# Nanobody recognition of a Cro/Cl family transcriptional regulator

The target is a Cro/Cl family transcriptional regulator.

Target sequence: MKKSAIIEKLISEFGSQTKLAKAIGVEQGTVTGWLYQKHGVKELNALKIEKITNGKFRAVDLCPRLAELDK

Starting nanobody, numbered sequentially along the chain: QVQLQESGGGLVQAGGSLRLSCAASGRTSDVNAMGWFRQAPGKEREFVAAIILILGTTYDADSVKGRFAISRDNAKNTVYLQMNSLKPEDTAVYYCAANRIVLDIESTGNVDYWGQGTQVTVSS

Predicted starting complex, target first:
Amino acid sequence: MKKSAIIEKLISEFGSQTKLAKAIGVEQGTVTGWLYQKHGVKELNALKIEKITNGKFRAVDLCPRLAELDK
Amino acid sequence: QVQLQESGGGLVQAGGSLRLSCAASGRTSDVNAMGWFRQAPGKEREFVAAIILILGTTYDADSVKGRFAISRDNAKNTVYLQMNSLKPEDTAVYYCAANRIVLDIESTGNVDYWGQGTQVTVSS
């Protein structure tokens, strides 16, 4: 079971999976799925995280597909 | 460089209601959460309620749950605290707070901007 380093750091900054989930409006199980890489962070959620962290976590780092908009 | 202006405080009888307002001005595009803390004499400033401005997610302290409700205006520069079923123990100076980063918004440590406070006094 391989954990995502960026999601682990994100969870640590919010304090828990439950606190992160509440802040962005997703189920805690969605955050767990991100952590264990069962599914990716979708574009809208990546943008929400970037906005509410004032860029401390960049959307393109959470959802690499967003980098296609910069090309 | 955000200024917060509270209004709506005052004296009210127990069981009554008040609505506080807090208007943000200046570089408000950097503000991602706003909320309310309160401080009774001789006590530390305590969390009351907060809202994530763009998302509408709300938080409230257990002591006010079901009685107080935080909301925001359409422009997301003003927040309101509707206080119902007021008790004498709600007596405090109420401070508006604003956070640039939505991390641990229930604590004072991440508050970037404070208002000057508005007195709420609930009489028996």

All structures and binding outcomes here are computed predictions rather than laboratory measurements.

## CDR2 and target residues K22 and A23

The first trial changes the binder from T to S at position 57, where threonine rests against target K22. The predicted grip loosens. No reliable complex emerges, although the result suggests that threonine's methyl group is useful in this background.

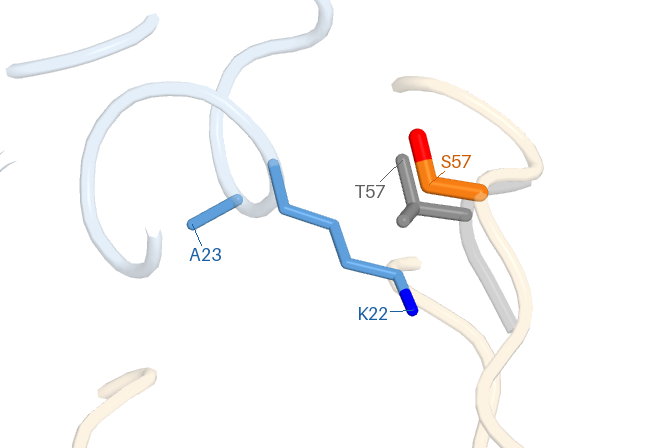
T to S at position 57 beside target K22 and A23, with the old side chain gray, the new one orange and target residues blue. These views use one predicted model apiece and draw its polar contacts as dashes; the text follows the consensus of the predictions, so the two can differ.

Consider next T to E at position 58, which only grazes target K22. The change helps predicted binding and enters the parent sequence, the best design so far and the basis of the next trial. The backbone of E58 now hydrogen-bonds to target K22, so the benefit may lie in main-chain placement as much as in charge.

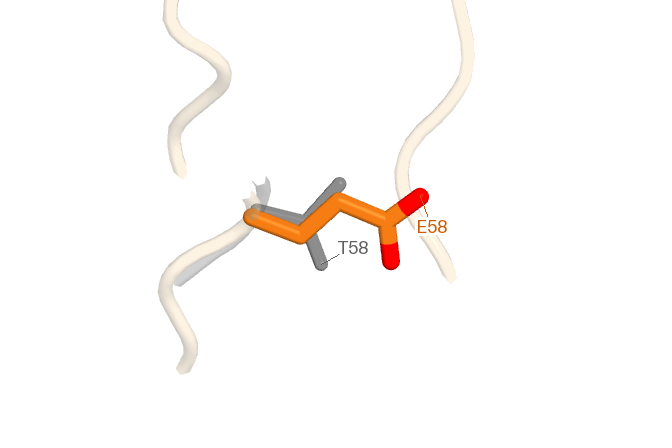
T to E at position 58, with no target residue near enough to draw.

If T to S at position 57 is introduced now, when threonine both touches target K22 and hydrogen-bonds to the backbone of target A23, the prediction is severe impairment. The pose is again uncertain; the branched threonine may help orient its hydroxyl in this setting.

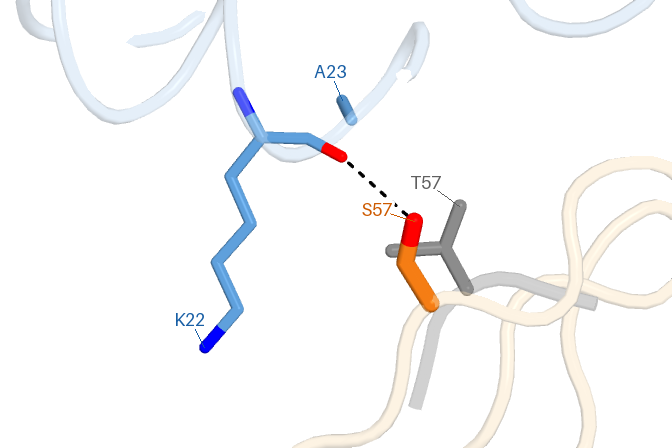
T to S at position 57 beside target K22 and A23.

## The contacts of CDR2 and CDR3

The fourth trial combines I to V at position 52, L to Y at position 55 and T to L at position 57. The original residues contact, respectively, target A23, target K48 and I52, and target K22 and A23. Per the model, recognition probably suffers greatly. Added bulk and a lost hydroxyl are plausible causes, but the pose is unresolved and no change is isolated.

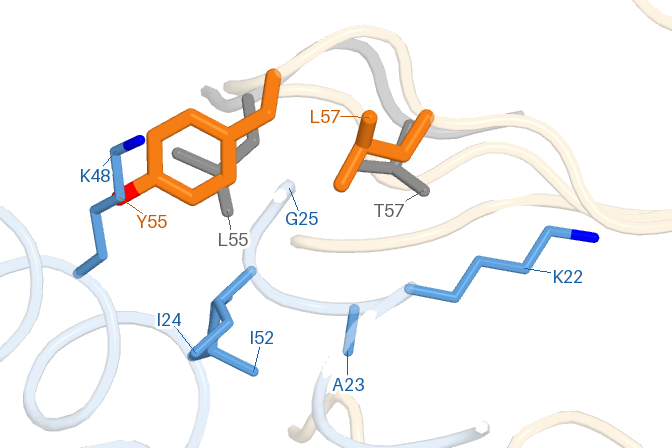
L to Y at position 55 and T to L at position 57 near target K22, A23, K48 and I52.

The binder is next changed from L to D at position 103, a CDR3 residue lying against target E13 and F14. Its modelled grip weakens sharply, leaving no dependable pose. Aspartate presumably sacrifices nonpolar contact while bringing a negative charge toward target E13.

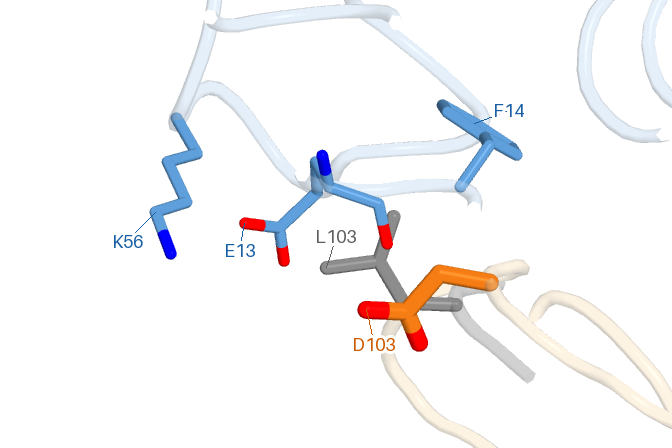
L to D at position 103 near target E13, F14 and K56.

Take I to L at position 52, where the binder touches target A23. This badly hurts predicted binding, and the complex is no longer well defined. Since the two side chains are isomers, shape probably matters here beyond hydrophobicity.

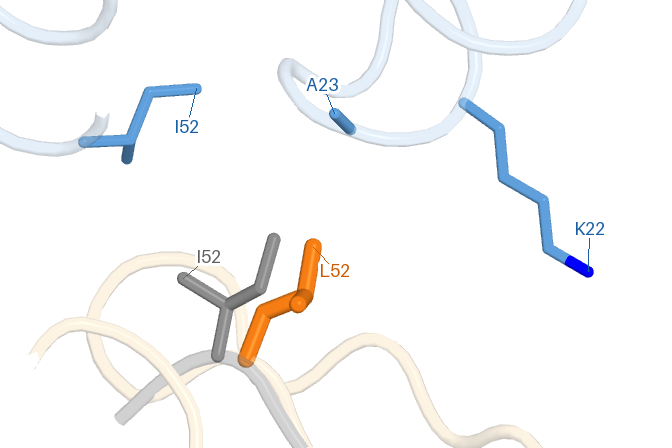
I to L at binder position 52 near target K22, A23 and I52.

If R to L is introduced at position 100, which brushes target I52 and N54, the computed verdict is improvement, and the parent sequence takes up L100. Leucine touches those residues just as lightly. Elsewhere, binder D104 gains contact with target K19, while target K51 loses its hydrogen bond with binder S29 and its packing with binder N32. These shifts do not clearly explain the gain.

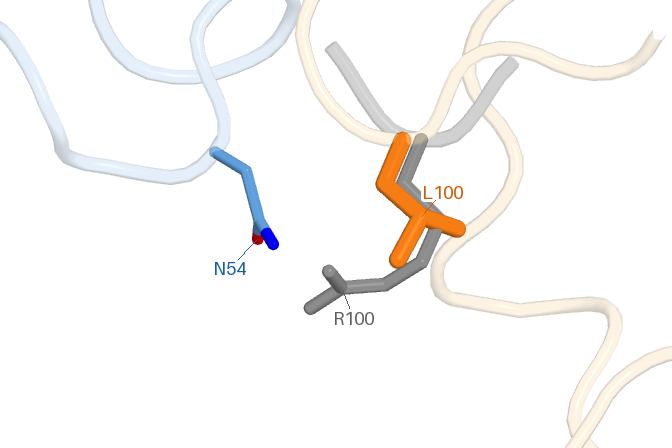
R to L at position 100 beside target N54.

The eighth trial makes the change L to I at position 55, which lies against target K48 and I52. According to the model, recognition is probably much poorer. Isoleucine adds contact with target I24, and binder S29 regains its bond to target K51. However, the hydrogen bond of binder T57 moves from target A23 to K22, E58 loses its bond to target K22, and D104 stops packing against target K19. The new branching may displace neighbouring binder residues.

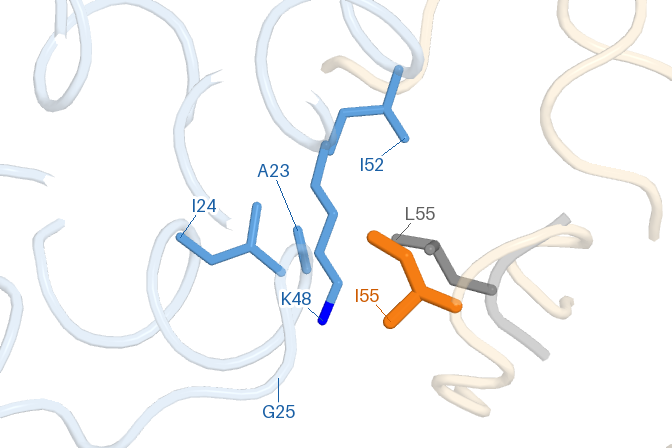
L to I at position 55 near target I24, K48 and I52.

The binder is then altered by S to G at position 29, L to I at position 55 and I to T at position 101. Beforehand, S29 skims target K51, L55 meets target K48 and I52, and I101 meets target T53. The predicted grip tightens, and all three changes join the parent sequence.

The G29 backbone bonds to target K51, I55 touches target I24 and I52, and T101 stays on target T53. Binder N32 and I54 gain packing on target K51 and I52, respectively, and T57 adds a bond to the target K22 backbone, while D104 loses its contact and salt bridge with target K19. Because I55 alone is unfavourable, the gain presumably requires one or both accompanying changes.

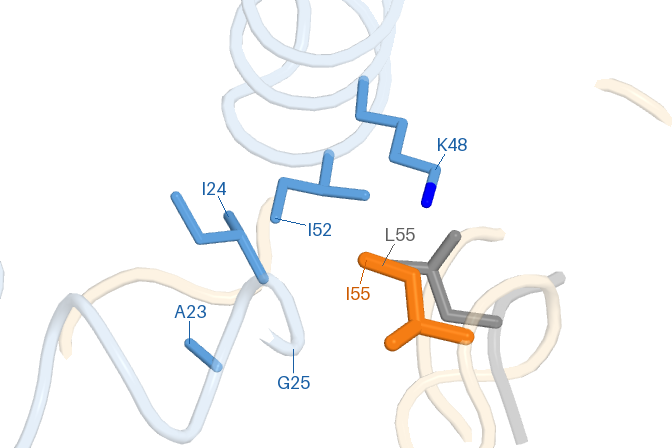
L to I at position 55 among target A23, I24, G25, K48 and I52.

## The flanks of the CDR3 contact

Consider D to Q at position 104, which now has no persistent target contact. The change greatly hurts predicted binding. Glutamine finds no steady partner either, so the contacts leave this result unexplained.

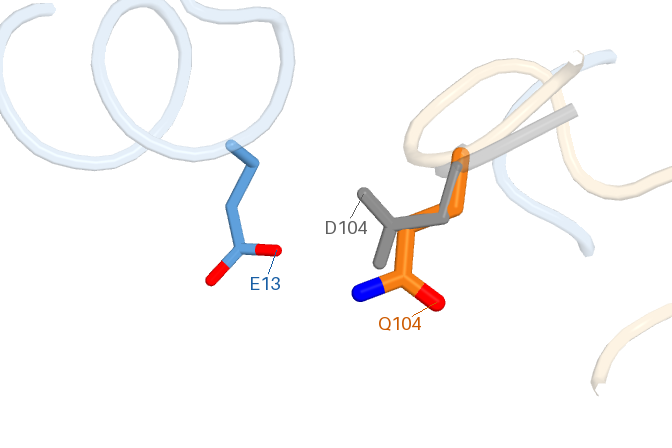
D to Q at position 104 near target E13.

If L to V is introduced at position 100, where leucine has settled against target N54, the expected result is strong impairment. Valine makes no lasting contact, and binder T101 comes away from target T53. The shorter, β-branched side chain may support this stretch of the loop less well.

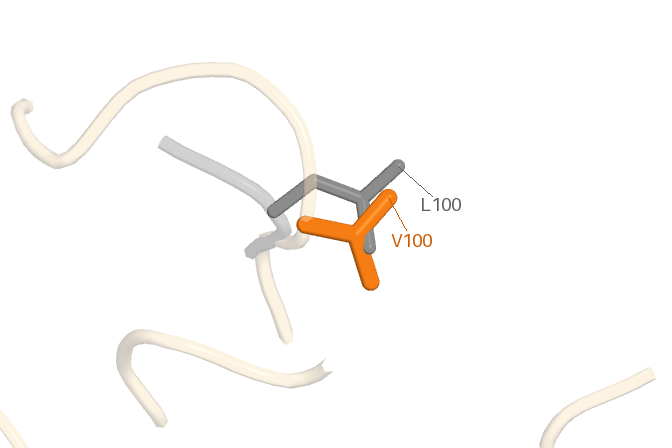
L to V at position 100, with the old binder superposed on the new pose and no target residue within drawing range.

## The target surface around A23 and I52

The twelfth trial changes T to V at position 57, where threonine touches target K22 and A23 and hydrogen-bonds to both backbones. Per the model, this probably impairs recognition. Valine keeps only the packing on target K22, and binder I54 and I55 both lose target I52. As valine is similar to threonine in shape, the missing hydroxyl is the likely cause.

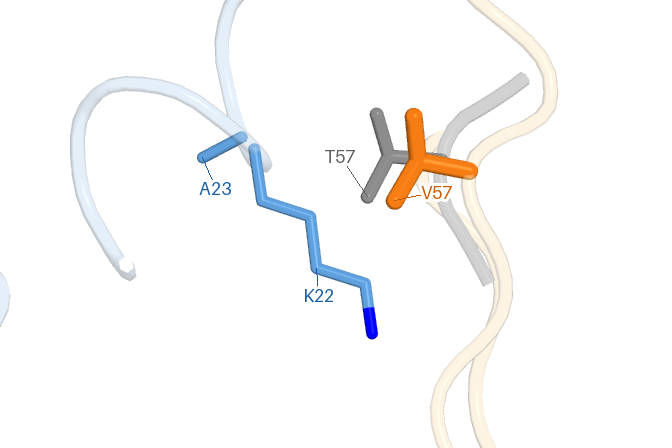
T to V at position 57 beside target K22 and A23.

The binder next receives V to L at position 102, where valine sits against target F14 and I52 and shares a main-chain hydrogen bond with the latter. The predicted hold becomes far weaker, with no trustworthy pose. An extra carbon may crowd the site and disturb the backbone pairing.

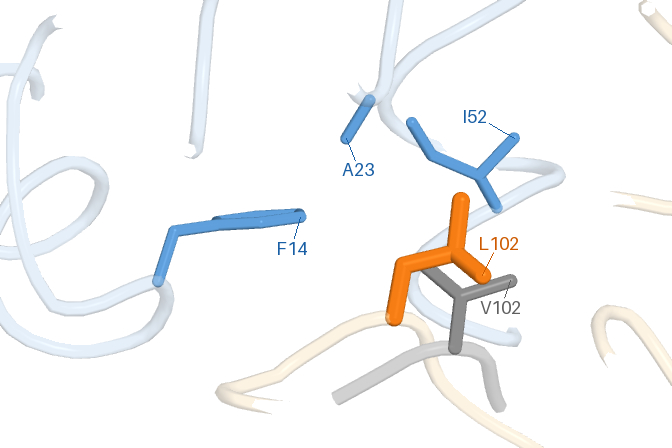
V to L at position 102 near target F14, A23 and I52.

Take together I to F at position 55, T to M at position 57 and L to P at position 100. Here I55 touches target I24 and I52, T57 bonds to target K22 and A23, and L100 touches target N54. The combination severely hurts modelled binding, and the binder cannot be placed reliably. Larger side chains, hydroxyl loss and proline's rigid backbone could each contribute.

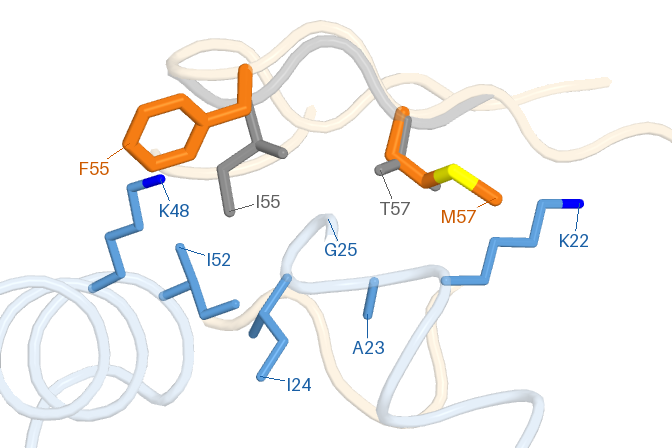
I to F at position 55 and T to M at position 57, overlaid on the earlier pose near target K22, A23, I24 and I52.

If Y to S is introduced at position 59, which has only glancing contact with target A23, the computed verdict is a large impairment. Serine makes no stable contact, and binder I54 and I55 separate from target I52. The aromatic ring may therefore help position CDR2.

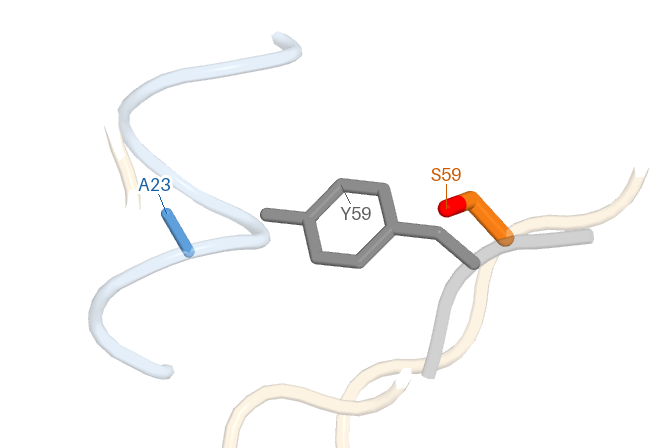
Y to S at position 59 near target A23.

The sixteenth trial combines I to Y at position 52, V to I at position 102 and D to N at position 104. Binder I52 touches target A23, V102 engages target F14 and I52, and D104 has no steady partner. The model indicates that recognition probably deteriorates greatly. No clear pose results; crowding at the two enlarged positions is plausible, but the three effects cannot be separated.

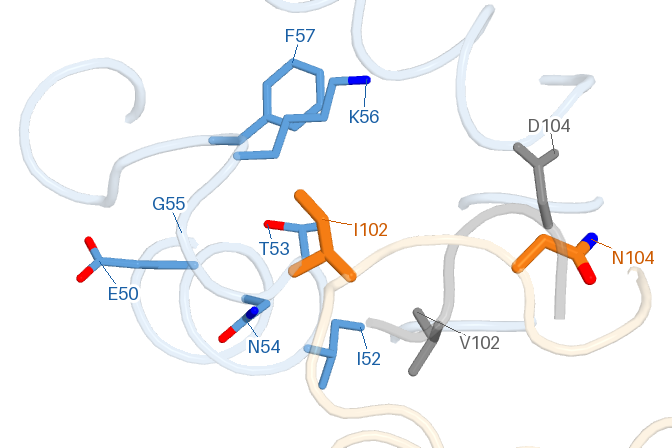
V to I at position 102 and D to N at position 104, overlaid on the earlier pose near target I52, T53, N54 and K56.

The binder is again altered by T to S at position 57, with threonine now touching and hydrogen-bonding to both target K22 and A23. The predicted grip tightens, and S57 enters the parent sequence. Serine retains the packing and backbone bond with target K22, while binder I55 exchanges target I52 for K48. The contacts do not readily explain this reversal, but the intervening changes may have resettled the loop so that a smaller residue fits.

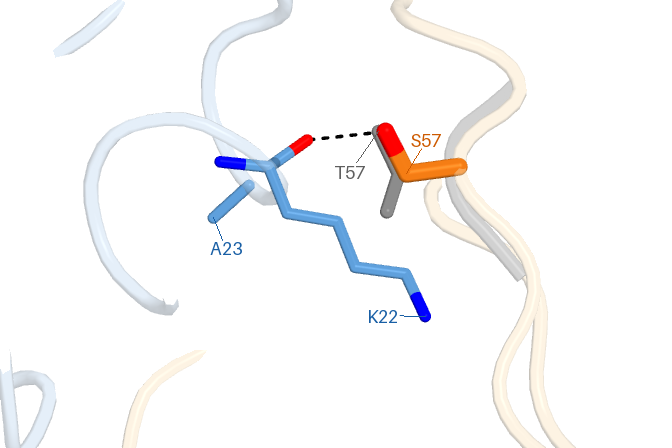
T to S at position 57 beside target K22 and A23.

## The target patch at E13 and F14

Consider I to P at position 54, Y to R at position 59 and L to N at position 103. I54 lies against target K51 and I52, Y59 against target K22, and L103 against target E13, F14 and T53. Together the changes do great harm to predicted binding, and no convincing complex forms. All three replace packing side chains, so any could be responsible.

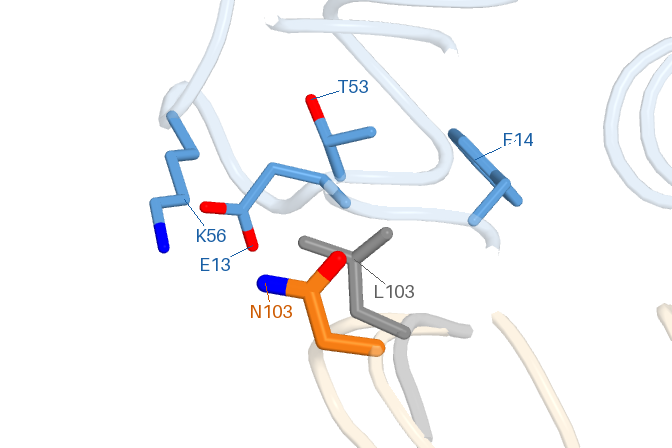
L to N at position 103, overlaid on the earlier pose near target E13, F14, T53 and K56.

If L to R is introduced alone at position 103, replacing the leucine on target E13, F14 and T53, the prediction is severe impairment. The pose is indeterminate. Since both aspartate and arginine fare poorly, this patch probably favours nonpolar packing over charge pairing with target E13.

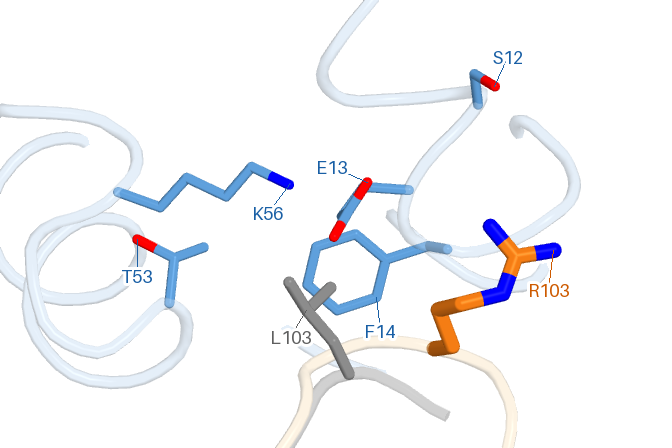
L to R at position 103 near target S12, E13, F14, T53 and K56.

## The interface as a whole

The best design carries G29, I55, S57, E58, L100 and T101. It has a confidently modelled interface and is predicted to bind far better than the starting nanobody.

Final sequence: QVQLQESGGGLVQAGGSLRLSCAASGRTGDVNAMGWFRQAPGKEREFVAAIILIIGSEYDADSVKGRFAISRDNAKNTVYLQMNSLKPEDTAVYYCAANLTVLDIESTGNVDYWGQGTQVTVSS

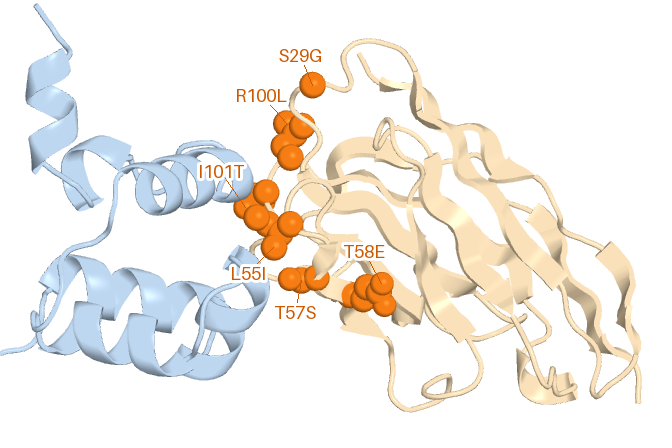
The final complex, with the target pale blue, the binder pale orange and side chains that differ from the start shown as orange spheres.

In CDR3, the predictions favour closely fitted nonpolar side chains: valine at 102 against target F14 and I52, with its backbone bond intact, leucine at 103 across target E13, F14 and T53, and leucine at 100 beside target N54. In CDR1, G29 and N32 supply modelled hydrogen bonds to target K51, although neither is tested alone.

In CDR2, they favour isoleucine at 52 against target A23, tyrosine at 59, and a small hydroxyl-bearing residue at 57 that joins the E58 backbone in bonding to target K22. Aliphatic residues at 54 and 55 cover target I24, K48, K51 and I52. The choice between serine and threonine at 57, like that between leucine and isoleucine at 55, depends on the surrounding sequence.

The predictions disfavour charge at binder position 103, extra bulk at 102, loss of the hydroxyl at 57 and loss of the ring at 59. They also favour retaining D104, even though it makes no steady contact with the target in the final design.